The binder covers a mixed surface on peptide deformylase from the PVC group: exposed strands rich in charged side chains, a helix bearing lysines and small nonpolar residues, and a patch beside an acidic loop.

Target: MSRVLPIRTYGDPVLRKPARPVAAITPEIEAFIGDLFHTMRAAEGVGLAAQQVGRTEAICVIEMPAAYDVEEEGGPRLNPDVPLSLALVNPKIVEASAKTCSMEEGCLSFPDIRGSVERPWSVVIEHLGLDGQPKQTKLNGFFARAAQHELDHLAGELFIDLFSYVKKLAVRTKLKNLQAETLDKLQPV

Starting design, a 67-residue minibinder: LSKELRKFLTWIIEAHIEHMGEFARLYDATDDPKLKAAARAEYEEHRRRLKFALRLYRKIGKWGSLR

Backbone model:
């Protein structure tokens, strides 16, 4: 039975911890992947990484609504052969397109903070499949963006790191307030 | 299909309005001419993107209402 796990917010040190590779796809790892999907769905997110629930396994999940997997309304799917629900274990980007785009991002660990982020349009990701075998998955568009956002989490990197200088200044107070709220919640009584 | 796109575009529209407010406040809060110019440029960029997103939202809304 999958569980909803508490989502950690900006200011929690775990969000800056690099992930550790998983040695094998054990039943415990499969259960954790299930918990990530269940937590992400309950929060109505598109992606979730282990650090966002206080864990440091190199695991993230993405669930891409089919309607978002297009370049334009009514167009063909950009990633027709990729499952819309995707688990990435020990992922690493091995190729990134020269073409980039700037799009709005948000994050479950950053309530009420959004910003434009420039990222490669396409990536190739090496990872383990749930059968424990190495796989390469090519992603384009929003799916690729979601994957890069989640892999950043696994490196202890946050999408606010990619904000322009002027954007960082514009949201400075929001970020300081969120950090203070998070640290207050983490204090033992 | 158009229901999920409308939800996404609503999120985008709200983001651009929020950004315009943030950059307007930064513009008002600084005396640095370079920072004022940068904040104004960001405000105008989000204003352009907001107009585009609103046009797309209206097209999808009309499509959905024909059901």
């Amino acid at each position: 039975m999958s569980r909803v796990l508490p989502i950690r917010t900006y200011g929690d040190p775990v969000l800056r911890k690099p992930a550790r590779p998983v040695a094998a796809i054990t039943p415990e790892i499969e259960a954790f992947i299930g918990d990530l999907f269940h937590t992400m769905r309950a929060a109505e997110g598109v992606g979730l990484a282990a650090q966002q629930v206080g864990r440091t396994e190199a695991i993230c999940v993405i669930e891409m609504p089919a309607a978002y997997d297009v370049e334009e309304e009514g167009g063909p799917r950009l990633n027709p052969d990729v499952p819309l629900s995707l688990a990435l274990v020990n992922p690493k980007i091995v190729e990134a397109s020269a073409k980039t785009c700037s799009m709005e991002e948000g994050c479950l660990s950053f309530p009420d903070i959004r910003g434009s982020v420039e990222r490669p349009w396409s990536v190739v990701i090496e990872h383990l499949g749930l059968d424990g075998q190495p796989k390469q998955t090519k992603l384009n568009g929003f799916f690729a963006r979601a994957a890069q956002h989640e892999l950043d989490h696994l490196a202890g990197e946050l999408f606010i790191d990619l904000f322009s200088y002027v954007k960082k200044l514009a949201v400075r107070t929001k970020l300081k307030n969120l950090q203070a709220e998070t640290l207050d919640k983490l204090q033992p009584v | 299909l158009s229901k999920e796109l409308r939800k996404f575009l609503t999120w985008i529209i709200e983001a651009h309005i929020e950004h315009m407010g943030e950059f307007a406040r930064l513009y008002d809060a600084t005396d640095d001419p370079k920072l004022k110019a940068a904040a104004r440029a960001e405000y105008e960029e989000h204003r352009r993107r907001l107009k585009f997103a609103l046009r797309l939202y209206r097209k999808i809304g009309k499509w959905g209402s024909l059901r």

All structures and outcomes here come from comparing computed complexes, and none is measured. Each variant is built on the incumbent, the best design so far. Residues belong to the binder unless marked as the target's.

## Variant 1: positions 22 and 49

Tryptophan goes in place of Glu22, which forms salt bridges with target Lys167 and Lys174, and serine in place of Arg49, which grazes target Ser102 and Ser116. Predicted engagement falls far below the incumbent's. No reliable pose emerges; losing an acid between two lysines is a plausible cause.

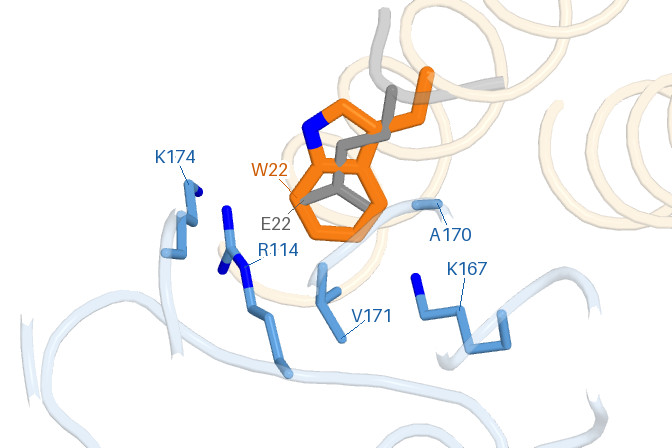
Tryptophan (new, orange) in place of Glu22 (old, gray), with target residues (blue) including Lys167 and Lys174. These views use one predicted model apiece and draw its polar contacts as dashes; the text goes by what most predictions agree on, which may be fewer bonds.

## Variant 2: positions 1 and 12

This variant has isoleucine in place of Leu1, which rests on target Ala67, and methionine in place of Ile12, which lies against target Glu104. It is predicted to bind less favorably than the incumbent. Met12 keeps its contact while Ile1 only brushes its partner, so looser packing may contribute.

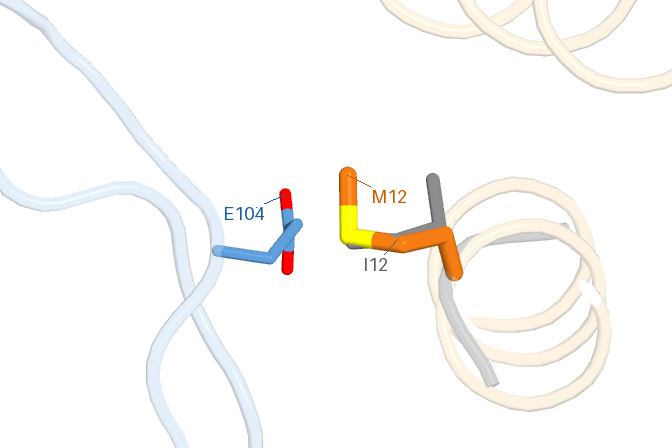
Methionine in place of Ile12, with target Glu104.

## Variant 3: positions 11 and 16

The edits are phenylalanine in place of Trp11 and leucine in place of His16. Both original residues touch target Glu104; Trp11 also covers target Glu105, Gly106 and Arg114, and hydrogen-bonds to that arginine through backbone. The modelled interface binds far worse, with no dependable pose. A smaller ring probably covers this strip poorly, though leucine may also suit the acidic surface badly.

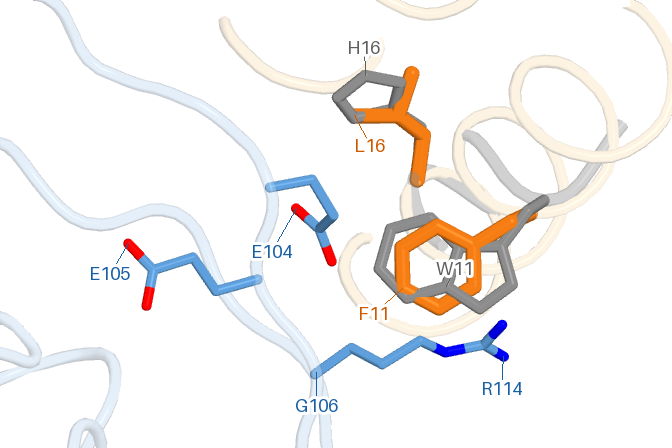
Phenylalanine in place of Trp11 and leucine in place of His16, with target Glu104, Glu105, Gly106 and Arg114.

## Variant 4: positions 14 and 42

Glycine goes in place of both Glu14, which skims target Arg114, and Glu42, which leans on target Val166. Introducing the pair sharply lowers predicted affinity and leaves the binder's placement uncertain. Glycine offers no side chain and may weaken both helices.

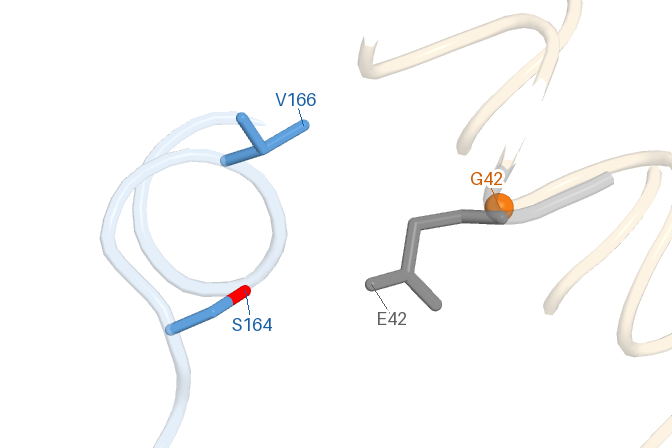
Glycine in place of Glu42, with target Ser164 and Val166.

## Variant 5: positions 14 and 39

Here aspartate is in place of Glu14 and serine in place of Ala39, residues that lightly touch target Arg114 and Val166, respectively. Computed engagement is reduced. The contacts stay faint and do not explain why, although both replacements generally favor helices less.

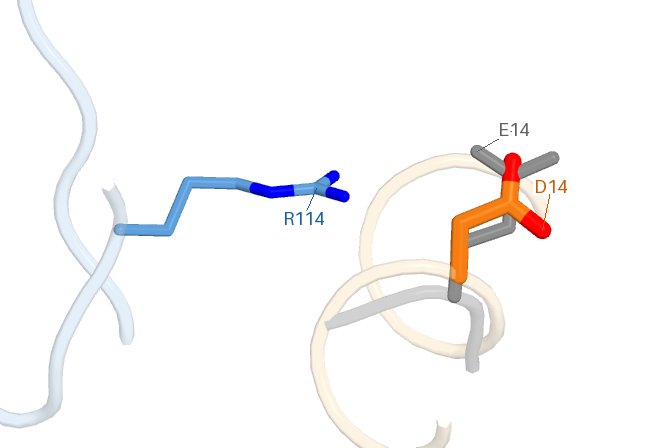
Aspartate in place of Glu14, with target Arg114.

## Variant 6: positions 23 and 35

Tyrosine goes in place of both Phe23, which sits on target Val166, Lys167 and Ala170, and Leu35, which meets target Val166 and Leu169. The variant is expected to bind less favorably. Tyr23 retains its partners, Tyr35 trades target Val166 for Tyr165, and His16 and Glu42 lose their packing. The larger, more polar side chains may shift the fit against this helix.

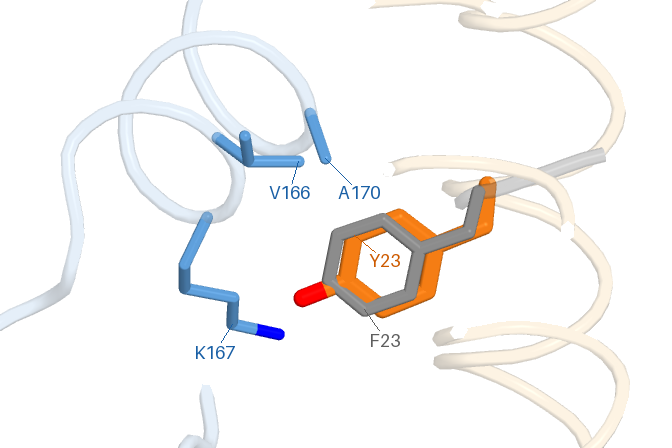
Tyrosine in place of Phe23, with target Val166, Lys167 and Ala170.

## Variant 7: positions 14, 15, 16 and 46

This variant puts proline in place of Glu14, methionine in place of Ala15, phenylalanine in place of His16 and isoleucine in place of His46. Ala15 nestles against target Glu104 and Arg114, His16 meets that glutamate, and the other two make glancing contacts. The interface is predicted to bind far worse, and no trustworthy pose appears. Proline could break the first helix, and methionine could crowd the alanine's site.

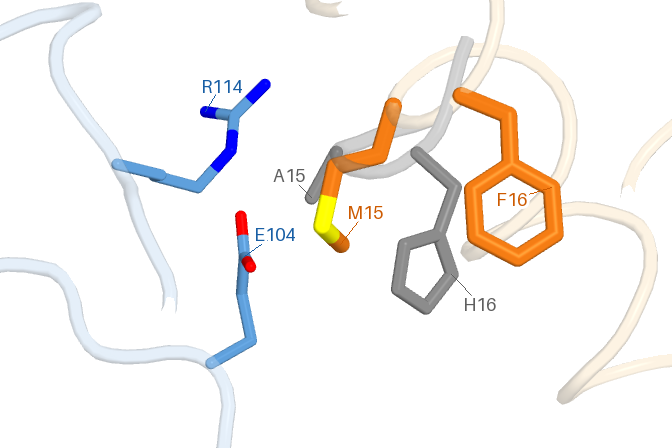
Methionine in place of Ala15 and phenylalanine in place of His16, with target Glu104 and Arg114.

## Variant 8: positions 18, 25, 51 and 66

Glutamine goes in place of Glu18, which pairs with target Arg114 and Lys174. Glutamate in place of Arg25, arginine in place of Lys51 and phenylalanine in place of Leu66 alter sites with no lasting target contact. Introducing these edits raises predicted affinity, and all four carry forward.

Gln18 hydrogen-bonds to the backbone of target Asp112, while Glu14 gains a salt bridge with target Arg114. The other three new residues make no persistent contact. Neutralizing position 18 may free the arginine for Glu14, but no edit is isolated.

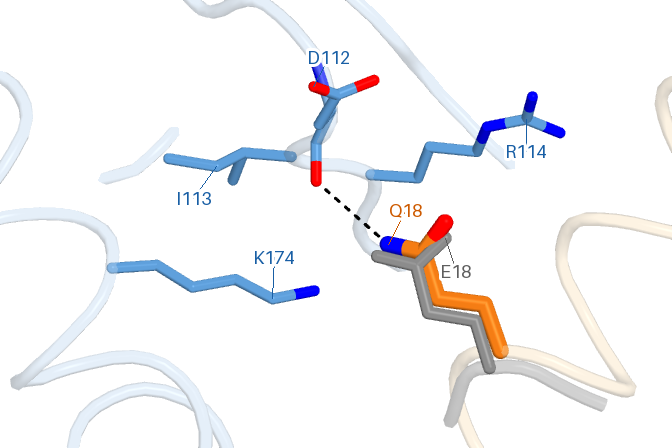
Glutamine in place of Glu18, with target Asp112, Ile113, Arg114 and Lys174.

## Variant 9: positions 8 and 19

Tyrosine goes in place of Phe8, which contacts target Tyr68 and Phe142, and aspartate in place of His19, which hydrogen-bonds to target Glu104 and Lys167. Modelled engagement improves, making this the incumbent. Tyr8 keeps both aromatic partners, and Asp19 forms a salt bridge with target Lys167. That attraction may outweigh its proximity to the like-charged target Glu104.

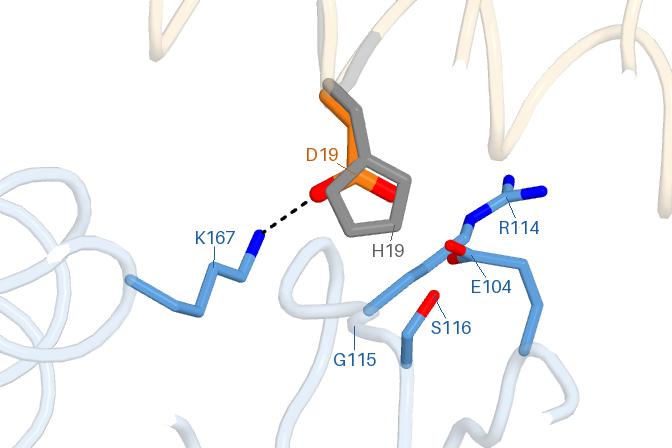
Aspartate in place of His19, with target Glu104, Arg114 and Lys167.

## Variant 10: positions 12 and 14

The edits are tyrosine in place of Ile12, now only grazing target Glu104, and aspartate in place of Glu14, now paired with target Arg114. In simulations, the variant is predicted to bind far less favorably. Tyr12 packs against the glutamate, but Asp14 loses the salt bridge, probably for lack of reach. Variant 5 declines without such a bridge to lose, so other costs are possible.

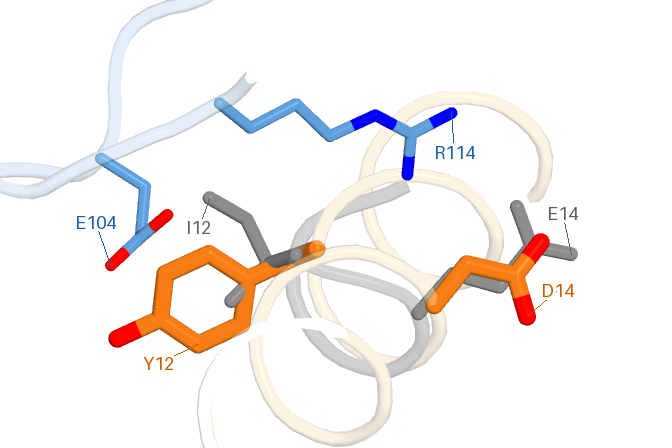
Tyrosine in place of Ile12 and aspartate in place of Glu14, with target Glu104 and Arg114.

## Variant 11: positions 1 and 23

Aspartate goes in place of both Leu1, now scarcely touching target Ala67, and Phe23, seated on target Val166, Lys167 and Ala170. The computed interface binds far worse. Asp23 merely brushes the valine and Ala38 loses its packing, although Glu42 gains a hydrogen bond to target Ser164. A short acid likely cannot replace the ring's nonpolar cover.

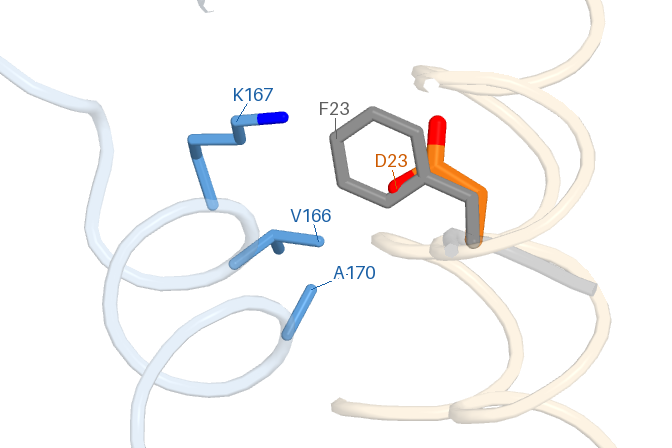
Aspartate in place of Phe23, with target Val166, Lys167 and Ala170.

## Variant 12: positions 8, 11, 38 and 49

This variant has isoleucine in place of Tyr8, histidine in place of Trp11, tyrosine in place of Ala38 and serine in place of Arg49. The originals contact, respectively, the target's aromatic pair, its strip around Glu104, its Val166 and its Ser102 backbone. Introducing the four greatly lowers predicted affinity, leaving no credible pose. Smaller residues at 11 and 49 echo earlier losses, but the cause remains unresolved.

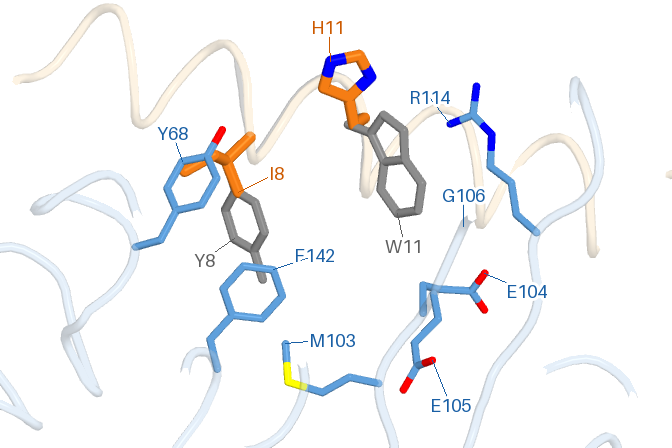
Histidine in place of Trp11 and isoleucine in place of Tyr8, laid onto the earlier design's pose, with target Tyr68, Glu104, Arg114 and Phe142.

## Variant 13: positions 8 and 56

Phenylalanine returns in place of Tyr8, against target Tyr68 and Phe142, with asparagine in place of Leu56, a loop residue lacking steady target contact. Predicted engagement improves, and both edits are kept.

Phe8 holds the same partners and Asn56 gains none. Elsewhere, Ile12 meets target Met103, Gln18 hydrogen-bonds to target Arg114, and Arg49 to target Ser116. The hydroxyl at 8 appears dispensable, and asparagine may help shape the loop.

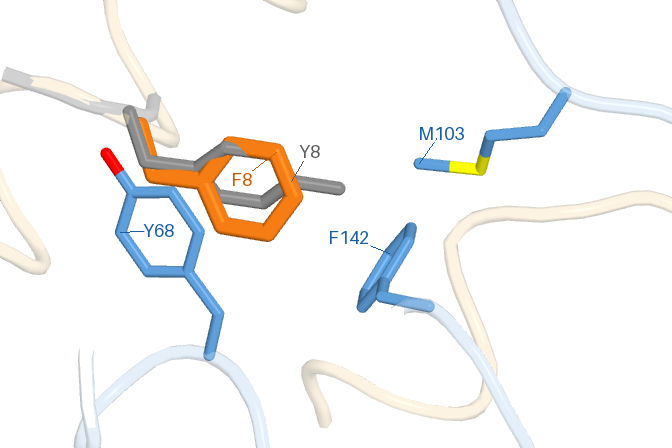
Phenylalanine in place of Tyr8, with target Tyr68, Met103 and Phe142.

## Variant 14: positions 5, 19, 22 and 60

Valine goes in place of Leu5, which touches target Glu73, and leucine in place of Ile60, which grips the target's acidic loop and Phe142. Glutamate in place of Asp19 and aspartate in place of Glu22 alter the acids facing the target's lysines. The variant is expected to bind about as favorably as the incumbent, which stays.

Val5 loosens, Leu60 adds target Val70, and both acids keep their salt bridges while gaining contacts. Preserving each side chain's character may explain the tolerance, though effects could cancel.

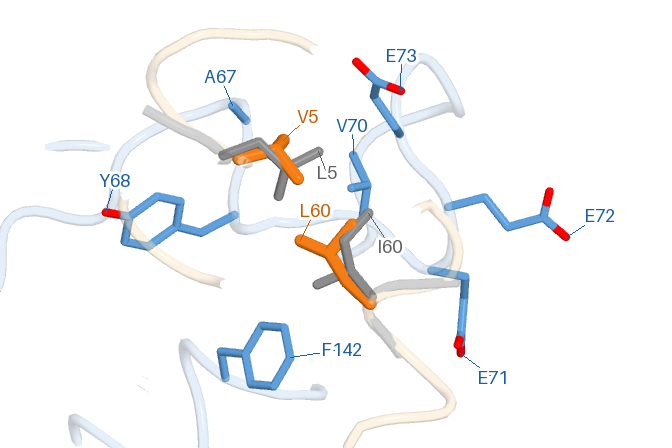
Leucine in place of Ile60 and valine in place of Leu5, with target Ala67, Val70, Glu73 and Phe142.

## Variant 15: positions 28 and 65

Glutamate goes in place of Asp28, which has no sustained target contact, and glycine in place of Ser65, which pairs backbone to backbone with target Ser102. The modelled interface binds about the same, so the incumbent remains. Glu28 gains no partner, and Gly65 keeps the pairing, which needs no side chain.

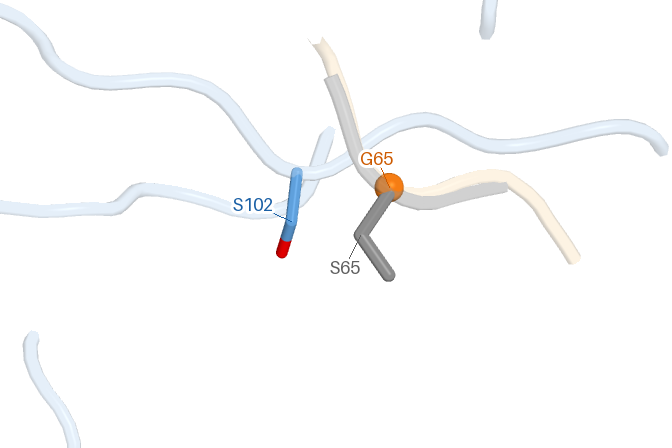
Glycine in place of Ser65, with target Ser102.

## What the target wants

The best design is variant 13, predicted with a confident interface to bind far better than the start. It carries Gln18, Asp19, Glu25, Arg51, Asn56 and Phe66.

Final design: LSKELRKFLTWIIEAHIQDMGEFAELYDATDDPKLKAAARAEYEEHRRRLRFALRNYRKIGKWGSFR

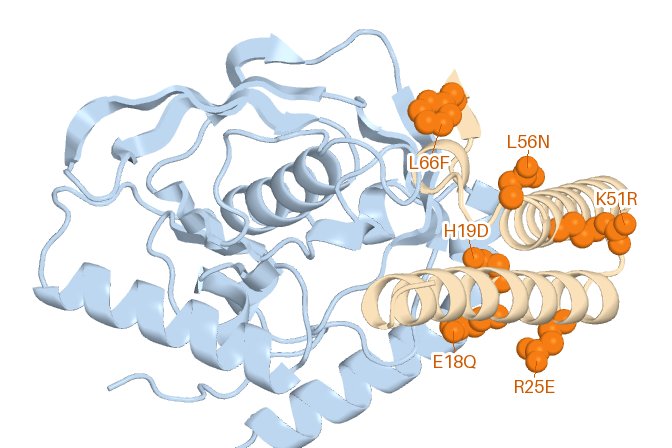
The final complex, with the target pale blue, the binder pale orange and side chains differing from the start as orange spheres.

Because edits come in groups, individual preferences are inferences. The predictions favor an aromatic ring at 8 against target Tyr68 and Phe142, tryptophan at 11 across the strip around target Glu104, and phenylalanine at 23 on the target's helix. They favor glutamate at 14 and glutamine at 18 beside target Arg114, acids of either length at 19 and 22 facing the lysines, and arginine at 49 toward target Ser102 and Ser116.

In the final model, the binder's tail extends the interface: residues 58 to 61 engage the target's acidic loop, 65 and 67 pair with target backbone, and Phe66 now rests on target Lys99, Cys101 and Trp121.

The predictions disfavor variants that shrink Trp11, add polarity at 23, shorten Glu14, put bulk at 15, 22 or 38, or bring glycine or proline into the helices.